# Mutations in a minibinder against a DUF2922 domain-containing protein

Target, from Lacticaseibacillus mingshuiensis (possibly one domain of the protein): MTEEREQEVIQLVFGDHDGKRHTLVIRNFDANISRERILAAMDHIIHSRVVQSNLVNLYETRITARRVVTATTILVPEDPDENN

Starting binder, 78 residues: EKLIFKPFQAYKNLKKSLKGFGIDPDDLADFSPEGEDTATVKLITADENGKEHVKVYHLKRDKDNPDEYDLVSEEEEQ

Here is the predicted structure of the unmutated complex.
Amino acid sequence: MTEEREQEVIQLVFGDHDGKRHTLVIRNFDANISRERILAAMDHIIHSRVVQSNLVNLYETRITARRVVTATTILVPEDPDENN
Amino acid sequence: EKLIFKPFQAYKNLKKSLKGFGIDPDDLADFSPEGEDTATVKLITADENGKEHVKVYHLKRDKDNPDEYDLVSEEEEQ
């Protein structure tokens, strides 16, 4: 009857020069990625200056990083064994 | 407004660094050449409520700087 699914992403939240927030979503990462590696990745994104708008970096400062887990409980299963 | 996708080498270096940190670089920016002079970059973003949005940037190779791409248009996937 009940089936549970979990999905996990990391959200990297940056500020631009005006303080507006821009969030990048990472769907594929090492399960054991450390806080230090996440912070280092954010710093590399900031200092690369690869993504700009009107010659201004979209990613200028670190705001936060969070791991988001979404749990889904399947109350009504799909019909996967229709041919059984 | 003008979105500049900075020098291709800097982008490649960033992807290599992210992979070393344990992040799949394709989630950061999916750069897909579409022909001789055009490309598409996709970024996965989230708003303040956590709703994901895929931003799609259509780029054209800069005539004067062939290692750079200029923004032609942007759109949002559902």

The site comprised a helical face of the target (Arg37 to Ser48) and two strand-and-loop stretches (Thr23 to Ile33, and Arg49 to Tyr59). The binder's first helix lay against the helical face, its third strand paired with target Thr23 and Val25, and its first strand ran beside target Val50 to Leu55.

All structures and outcomes were computed predictions, and none was measured in the laboratory. Mutated residues belong to the binder, and target residues are identified as such.

## Variant 1: prolines in place of Gly22 and Thr45

Loop residue Gly22 shared a backbone hydrogen bond with target Asp30, and third-strand Thr45 grazed target Thr23 and Val25. Weaker binding was computed for the two prolines, so the starting design remained the running best. No reliable pose emerged. Proline restricts the backbone and lacks an amide hydrogen, which could have disturbed either position.

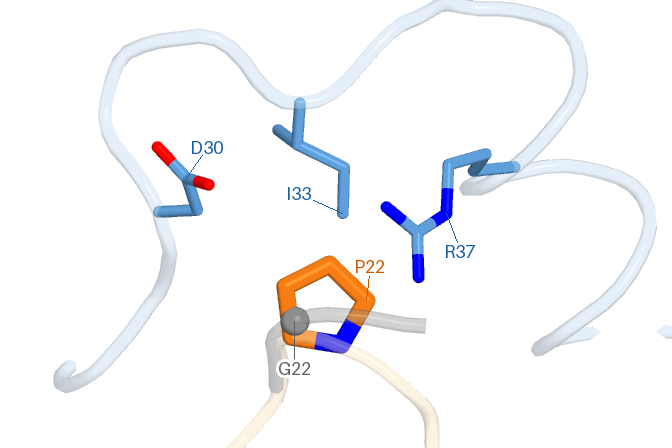
Proline (new, orange) in place of Gly22 (old, gray), near target Asp30, Ile33 and Arg37 (blue). Each close-up shows one of several predicted models, with close polar atoms joined by dashes; the text follows the consensus of the predictions, so the two can differ.

## Variant 2: leucine in place of Ser17, valine in place of Phe21

In the first helix, Ser17 touched target His44, and Phe21 covered target Ala40, Ala41 and His44. With both mutations, the modelled complex seemed more tightly bound, and this variant became the running best. Leu17 stayed against target His44, while Val21 met target Arg37 and Ala41. Moderate aliphatic side chains may suit this face, although neither mutation was tested alone.

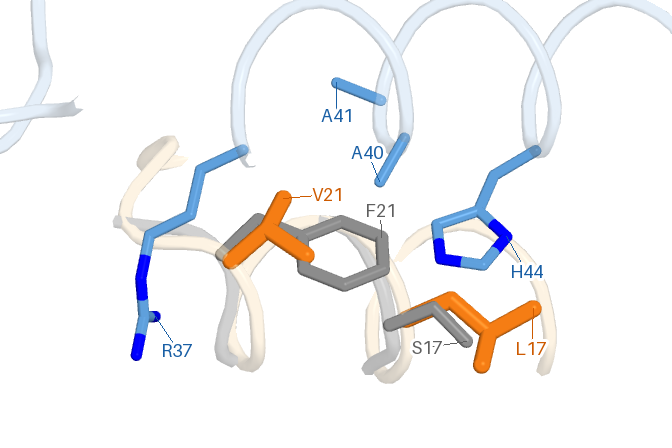
Leucine in place of Ser17 and valine in place of Phe21, near target Arg37, Ala41 and His44.

## Variant 3: phenylalanine in place of Leu17

Leu17 rested on target His44. With phenylalanine there, the binder was predicted to underperform the running best. The ring additionally reached target Ala40, but binder Leu18 and Val21 lost target Ile45 and Ala41, respectively, suggesting that its bulk unseated the helix.

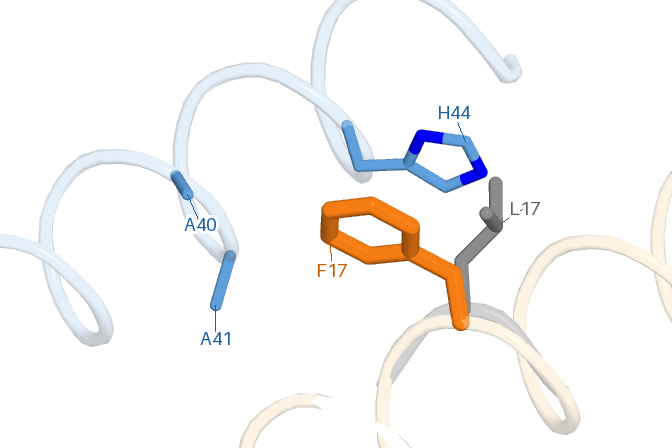
Phenylalanine in place of Leu17, near target Ala40, Ala41 and His44.

## Variant 4: leucine in place of Lys2, serine in place of Thr45

First-strand Lys2 hydrogen-bonded through its backbone to target Asn54, and Thr45 skimmed target Thr23 to Val25. With leucine and serine, the predicted hold on the target loosened. Ser45 remained peripheral, Leu2 had no stable partner, and backbone bonds to target Val50 and Gln52 disappeared. The first strand probably slipped, though either mutation could have contributed.

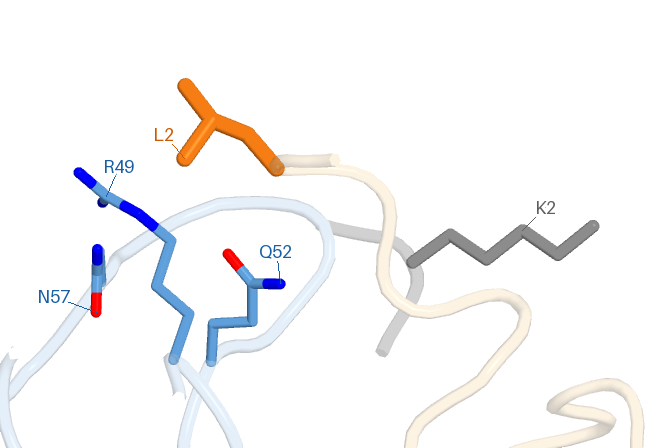
Leucine in place of Lys2, near target Arg49, Gln52 and Asn57, with the old binder superposed on the new pose.

## Variant 5: serine in place of Lys2, lysine in place of Gly22

Lys2 and Gly22 made backbone bonds to target Asn54 and Asp30, respectively. The two mutations were predicted to make the binder bind worse. It could not be placed reliably. Both variants lacking Gly22 behaved this way, hinting that the loop needs glycine's flexibility, but each carried a second mutation.

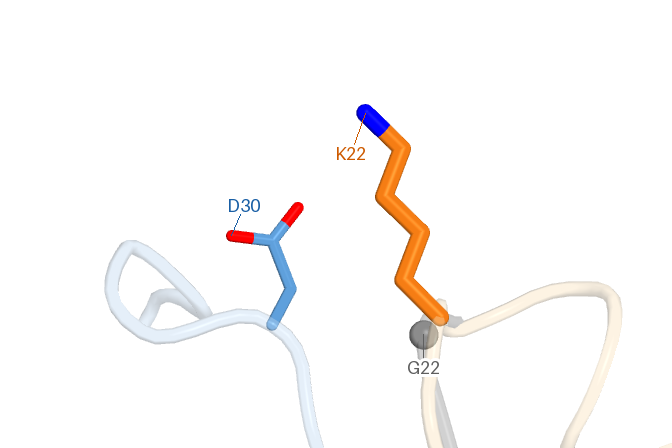
Lysine in place of Gly22, near target Asp30.

## Variant 6: aspartate in place of Glu1, arginine in place of Val21

Terminal Glu1 brushed target Ser53 and Asn54, while Val21 sat against target Arg37 and Ala41. Computation gave weaker binding for the pair. Asp1 hydrogen-bonded to target Asn54, and Arg21 to target His44. These bonds may not have repaid the cost of placing a charge against target Ala40 and Ala41.

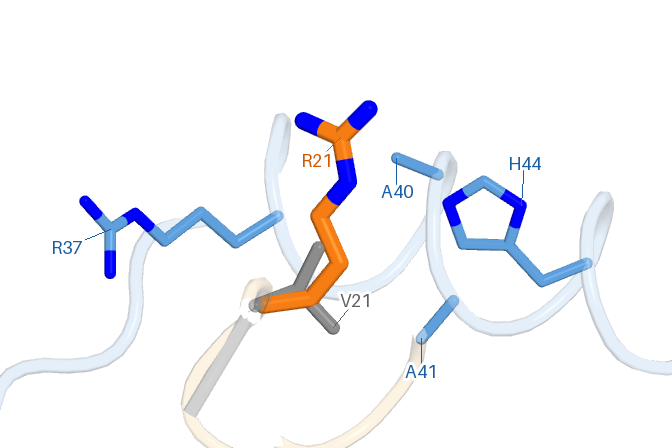
Arginine in place of Val21, near target Arg37, Ala40, Ala41 and His44.

## Variant 7: methionine in place of Phe5

First-strand Phe5 leaned on target Val51. With methionine, the modelled complex seemed more loosely bound. Met5 found no lasting contact, and hydrogen bonds from the strand to target Gln52 and Asn54 were lost. The rigid ring probably helped to position this strand.

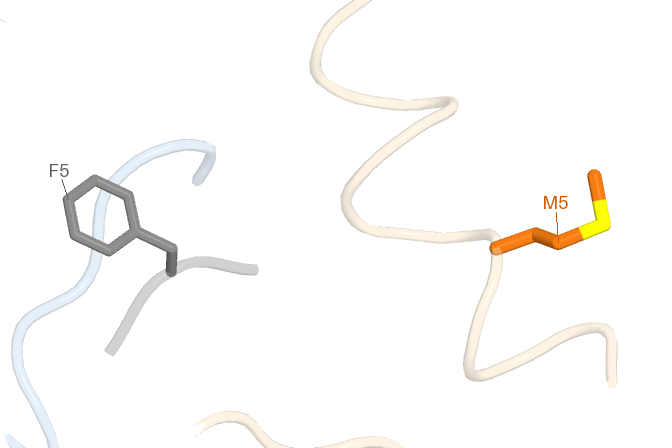
Methionine in place of Phe5, with the old binder superposed on the new pose and no target residue close enough to draw.

## Variant 8: arginine in place of Leu17, alanine in place of Val21

Leu17 contacted target His44, and Val21 contacted target Arg37 and Ala41. The double mutant fell short of the running best in the prediction. Arg17 retained target His44, but Ala21 scarcely reached the target helix, so reduced nonpolar packing was a plausible cause.

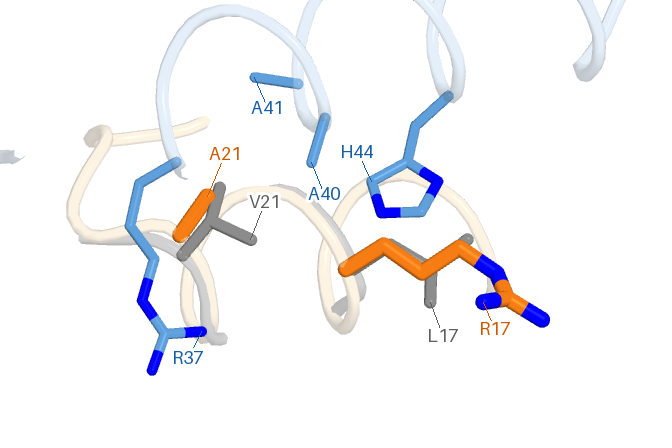
Arginine in place of Leu17 and alanine in place of Val21, near target Arg37, Ala41 and His44.

## Variant 9: threonine in place of Lys2

Lys2 engaged target Asn54 through its backbone. With threonine, the predicted hold was essentially unchanged, and lysine was retained. Thr2 made the same hydrogen bonds, suggesting that they did not require the lysine side chain.

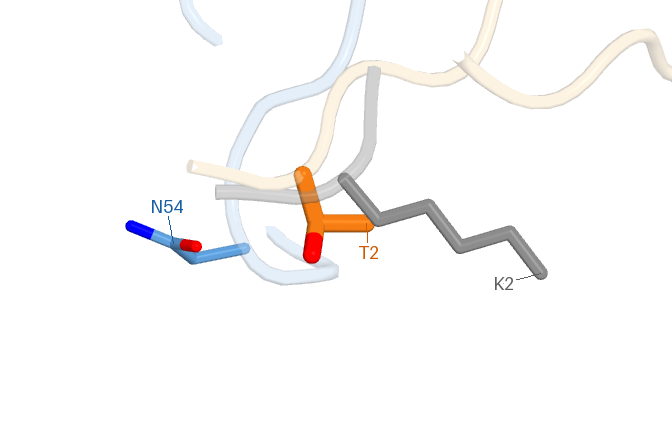
Threonine in place of Lys2, near target Asn54.

## Variant 10: serine in place of Glu1, isoleucine in place of Lys6

Glu1 lightly touched target Ser53 and Asn54, while loop residue Lys6 met target Val50 through packing and a backbone bond. The variant was predicted to bind no differently and was not kept. Ser1 stayed marginal, and Ile6 preserved both interactions and added target Gln52. Backbone pairing may have mattered more here than charge.

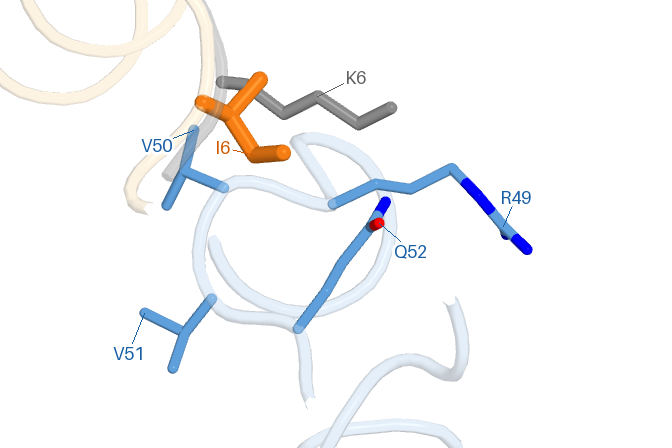
Isoleucine in place of Lys6, near target Arg49 to Gln52.

## Variant 11: tryptophan in place of Tyr11

Tyr11, in the first helix, only grazed target Val50. Much tighter binding was computed for tryptophan, and this variant became the running best. Trp11 lay against target Val50 and Val51. Its larger ring system probably covered a hydrophobic patch that tyrosine had hardly reached.

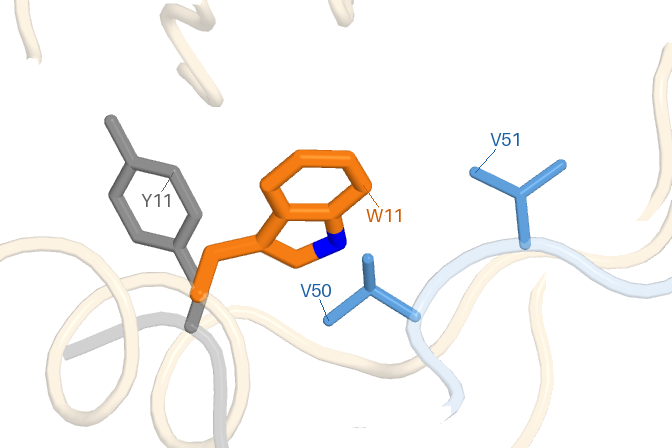
Tryptophan in place of Tyr11, near target Val50 and Val51.

## Variant 12: alanine in place of Leu14

Helical Leu14 nestled among target His44, Ile45, Ser48 and Val50. With alanine, the modelled complex seemed far more loosely bound. Ala14 kept only faint contact with target Ser48, so truncation probably left a gap in the middle of the interface.

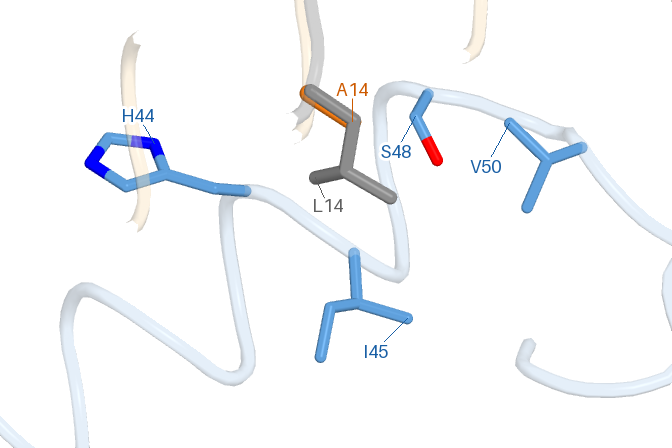
Alanine in place of Leu14, near target His44, Ile45, Ser48 and Val50.

## Variant 13: glycine in place of Leu14, phenylalanine in place of Val21

Leu14 bridged the target's helix and Val50, and Val21 touched target Arg37 and Ala41. This binder was predicted to underperform the running best by a wide margin. Gly14 merely skimmed target His44, Phe21 met target Ala40 and Ala41, and binder Trp11 lost target Val51. Given variant 12, removing leucine may have sufficed to cause the drop.

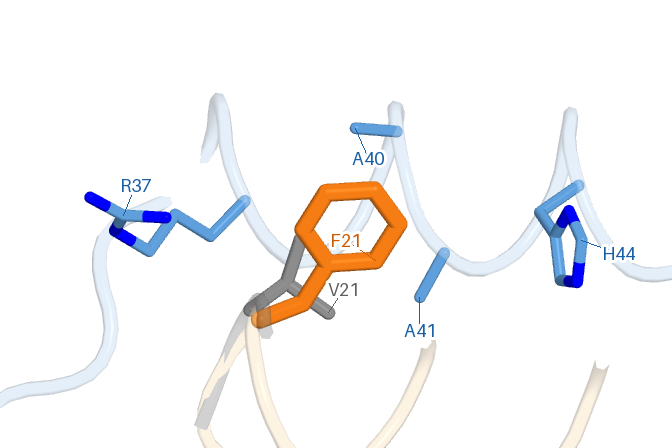
Phenylalanine in place of Val21, near target Arg37, Ala40, Ala41 and His44.

## Variant 14: arginine in place of Thr45

Thr45 lay just within reach of target Thr23 to Val25. With arginine, the computed hold stayed about the same, and threonine was retained. Arg45 hydrogen-bonded to target His22, while binder Leu28 lost target Leu24, and the two changes may have cancelled.

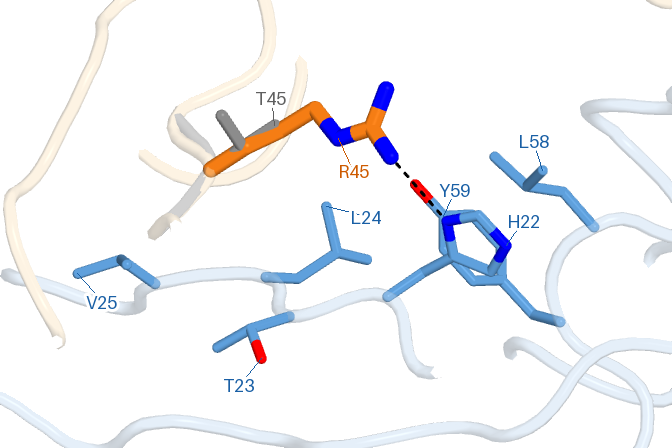
Arginine in place of Thr45, near target His22 to Val25.

## Variant 15: isoleucine in place of Trp11

Trp11 spanned target Val50 and Val51. Isoleucine was predicted to make the binder bind far worse. Ile11 reached only target Val50, suggesting that this position needed breadth as well as hydrophobicity.

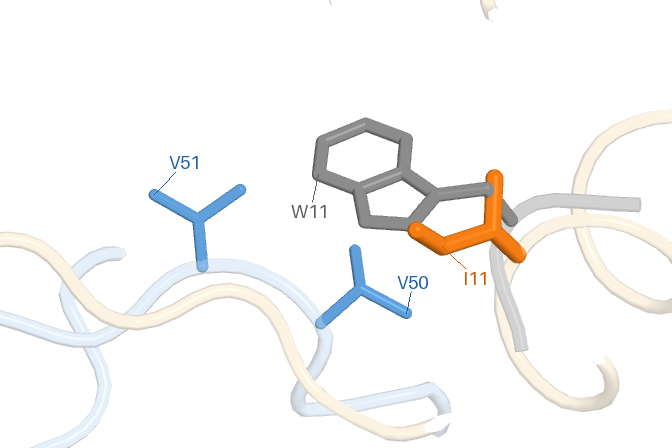
Isoleucine in place of Trp11, near target Val50 and Val51.

## Variant 16: asparagine in place of Asp27

Loop residue Asp27 touched and hydrogen-bonded to target Asn28. Computed binding was about the same with asparagine, which was not adopted. Asn27 only brushed target Val25 and Asn28, implying that the lost bond had contributed little.

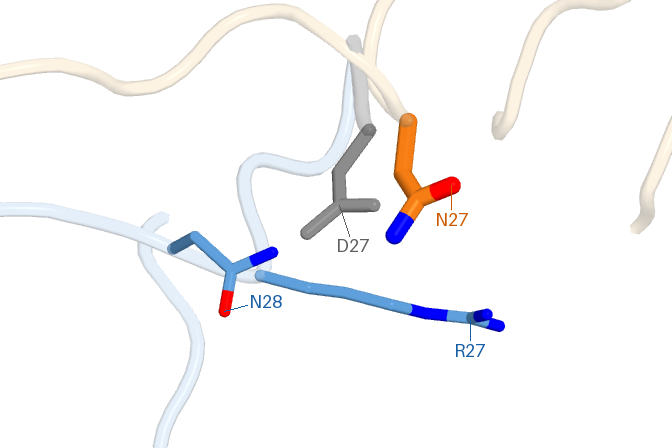
Asparagine in place of Asp27, near target Arg27 and Asn28.

## Variant 17: phenylalanine in place of Lys6

Lys6 lay against target Val50 and paired with its backbone. With phenylalanine, the predicted complex seemed looser. Phe6 touched target Val50 and Val51, but the backbone bond vanished and binder Leu14 lost target Val50. The ring may have crowded the patch already occupied by binder Trp11.

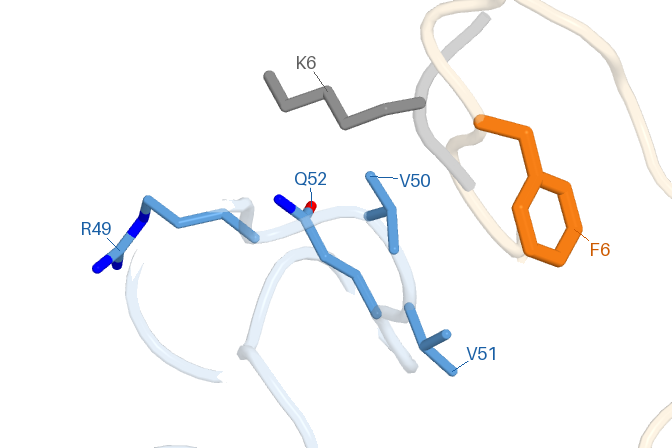
Phenylalanine in place of Lys6, near target Arg49 to Gln52.

## Variant 18: phenylalanine in place of Leu28, valine in place of Ile44

Loop residue Leu28 touched target Leu24, while third-strand Ile44 paired with target Val25 and contacted target Arg27. The variant was predicted to outperform the running best and replaced it. Phe28 extended across target Leu24, Val25 and Ile26, and Val44 kept the backbone pairing but lost target Arg27. Wider coverage by the ring was a likely reason, although the mutations were not separated.

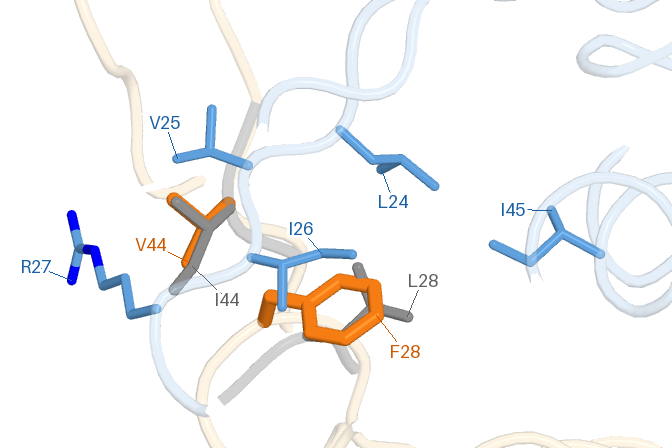
Phenylalanine in place of Leu28 and valine in place of Ile44, near target Leu24 to Arg27.

## Variant 19: proline in place of Ala10, phenylalanine in place of Leu43

Helical Ala10 grazed target Val50, and third-strand Leu43 lightly touched target Leu24, Val51 and Tyr59. With both mutations, the predicted hold loosened greatly. Pro10 stayed marginal, Phe43 pressed on target Val51, and binder Lys6 lost its packing against target Arg49 and Val50. Either helix strain from proline or crowding by phenylalanine could have been responsible.

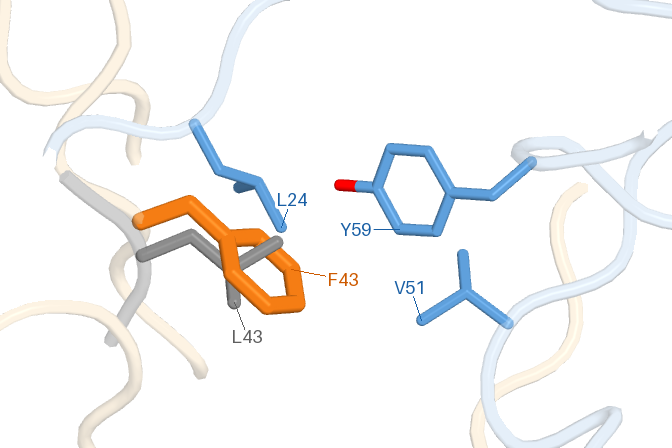
Phenylalanine in place of Leu43, near target Leu24, Val51 and Tyr59.

## Best design and what the predictions favored

Variant 18 was the best overall, with far better predicted binding than the start and a confidently modelled interface. It carried the new residues Trp11, Leu17, Val21, Phe28 and Val44.

Final sequence: EKLIFKPFQAWKNLKKLLKGVGIDPDDFADFSPEGEDTATVKLVTADENGKEHVKVYHLKRDKDNPDEYDLVSEEEEQ

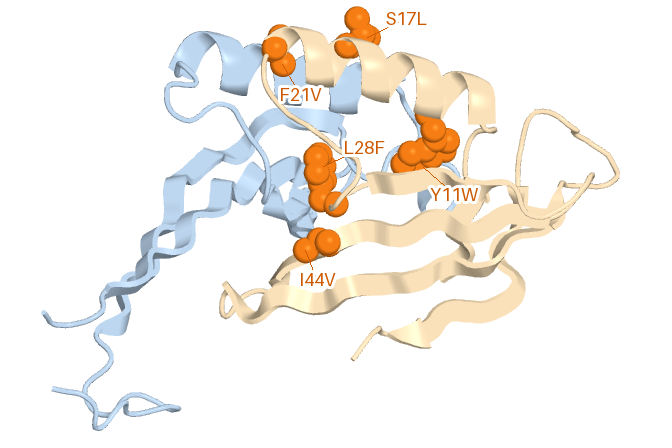
The final complex, with the target pale blue, the binder pale orange and side chains differing from the start as orange spheres.

The predictions most clearly favored a broad aromatic side chain at binder position 11, covering target Val50 and Val51, and leucine at position 14, among target His44, Ile45, Ser48 and Val50. They also favored moderate aliphatic residues at positions 17 and 21 against the target helix, phenylalanine at position 5, and Phe28 together with Val44 along target Leu24 to Ile26. Backbone pairing flanked this hydrophobic core, whereas polar substitutions at positions 2, 27 and 45, tried singly, changed little.

The predictions disfavored shrinking binder positions 11 or 14 and placing phenylalanine at 6 or 17. On the weaker evidence of paired mutations, they also argued against replacing Gly22, putting arginine or alanine at 21, and introducing proline into the first helix or third strand.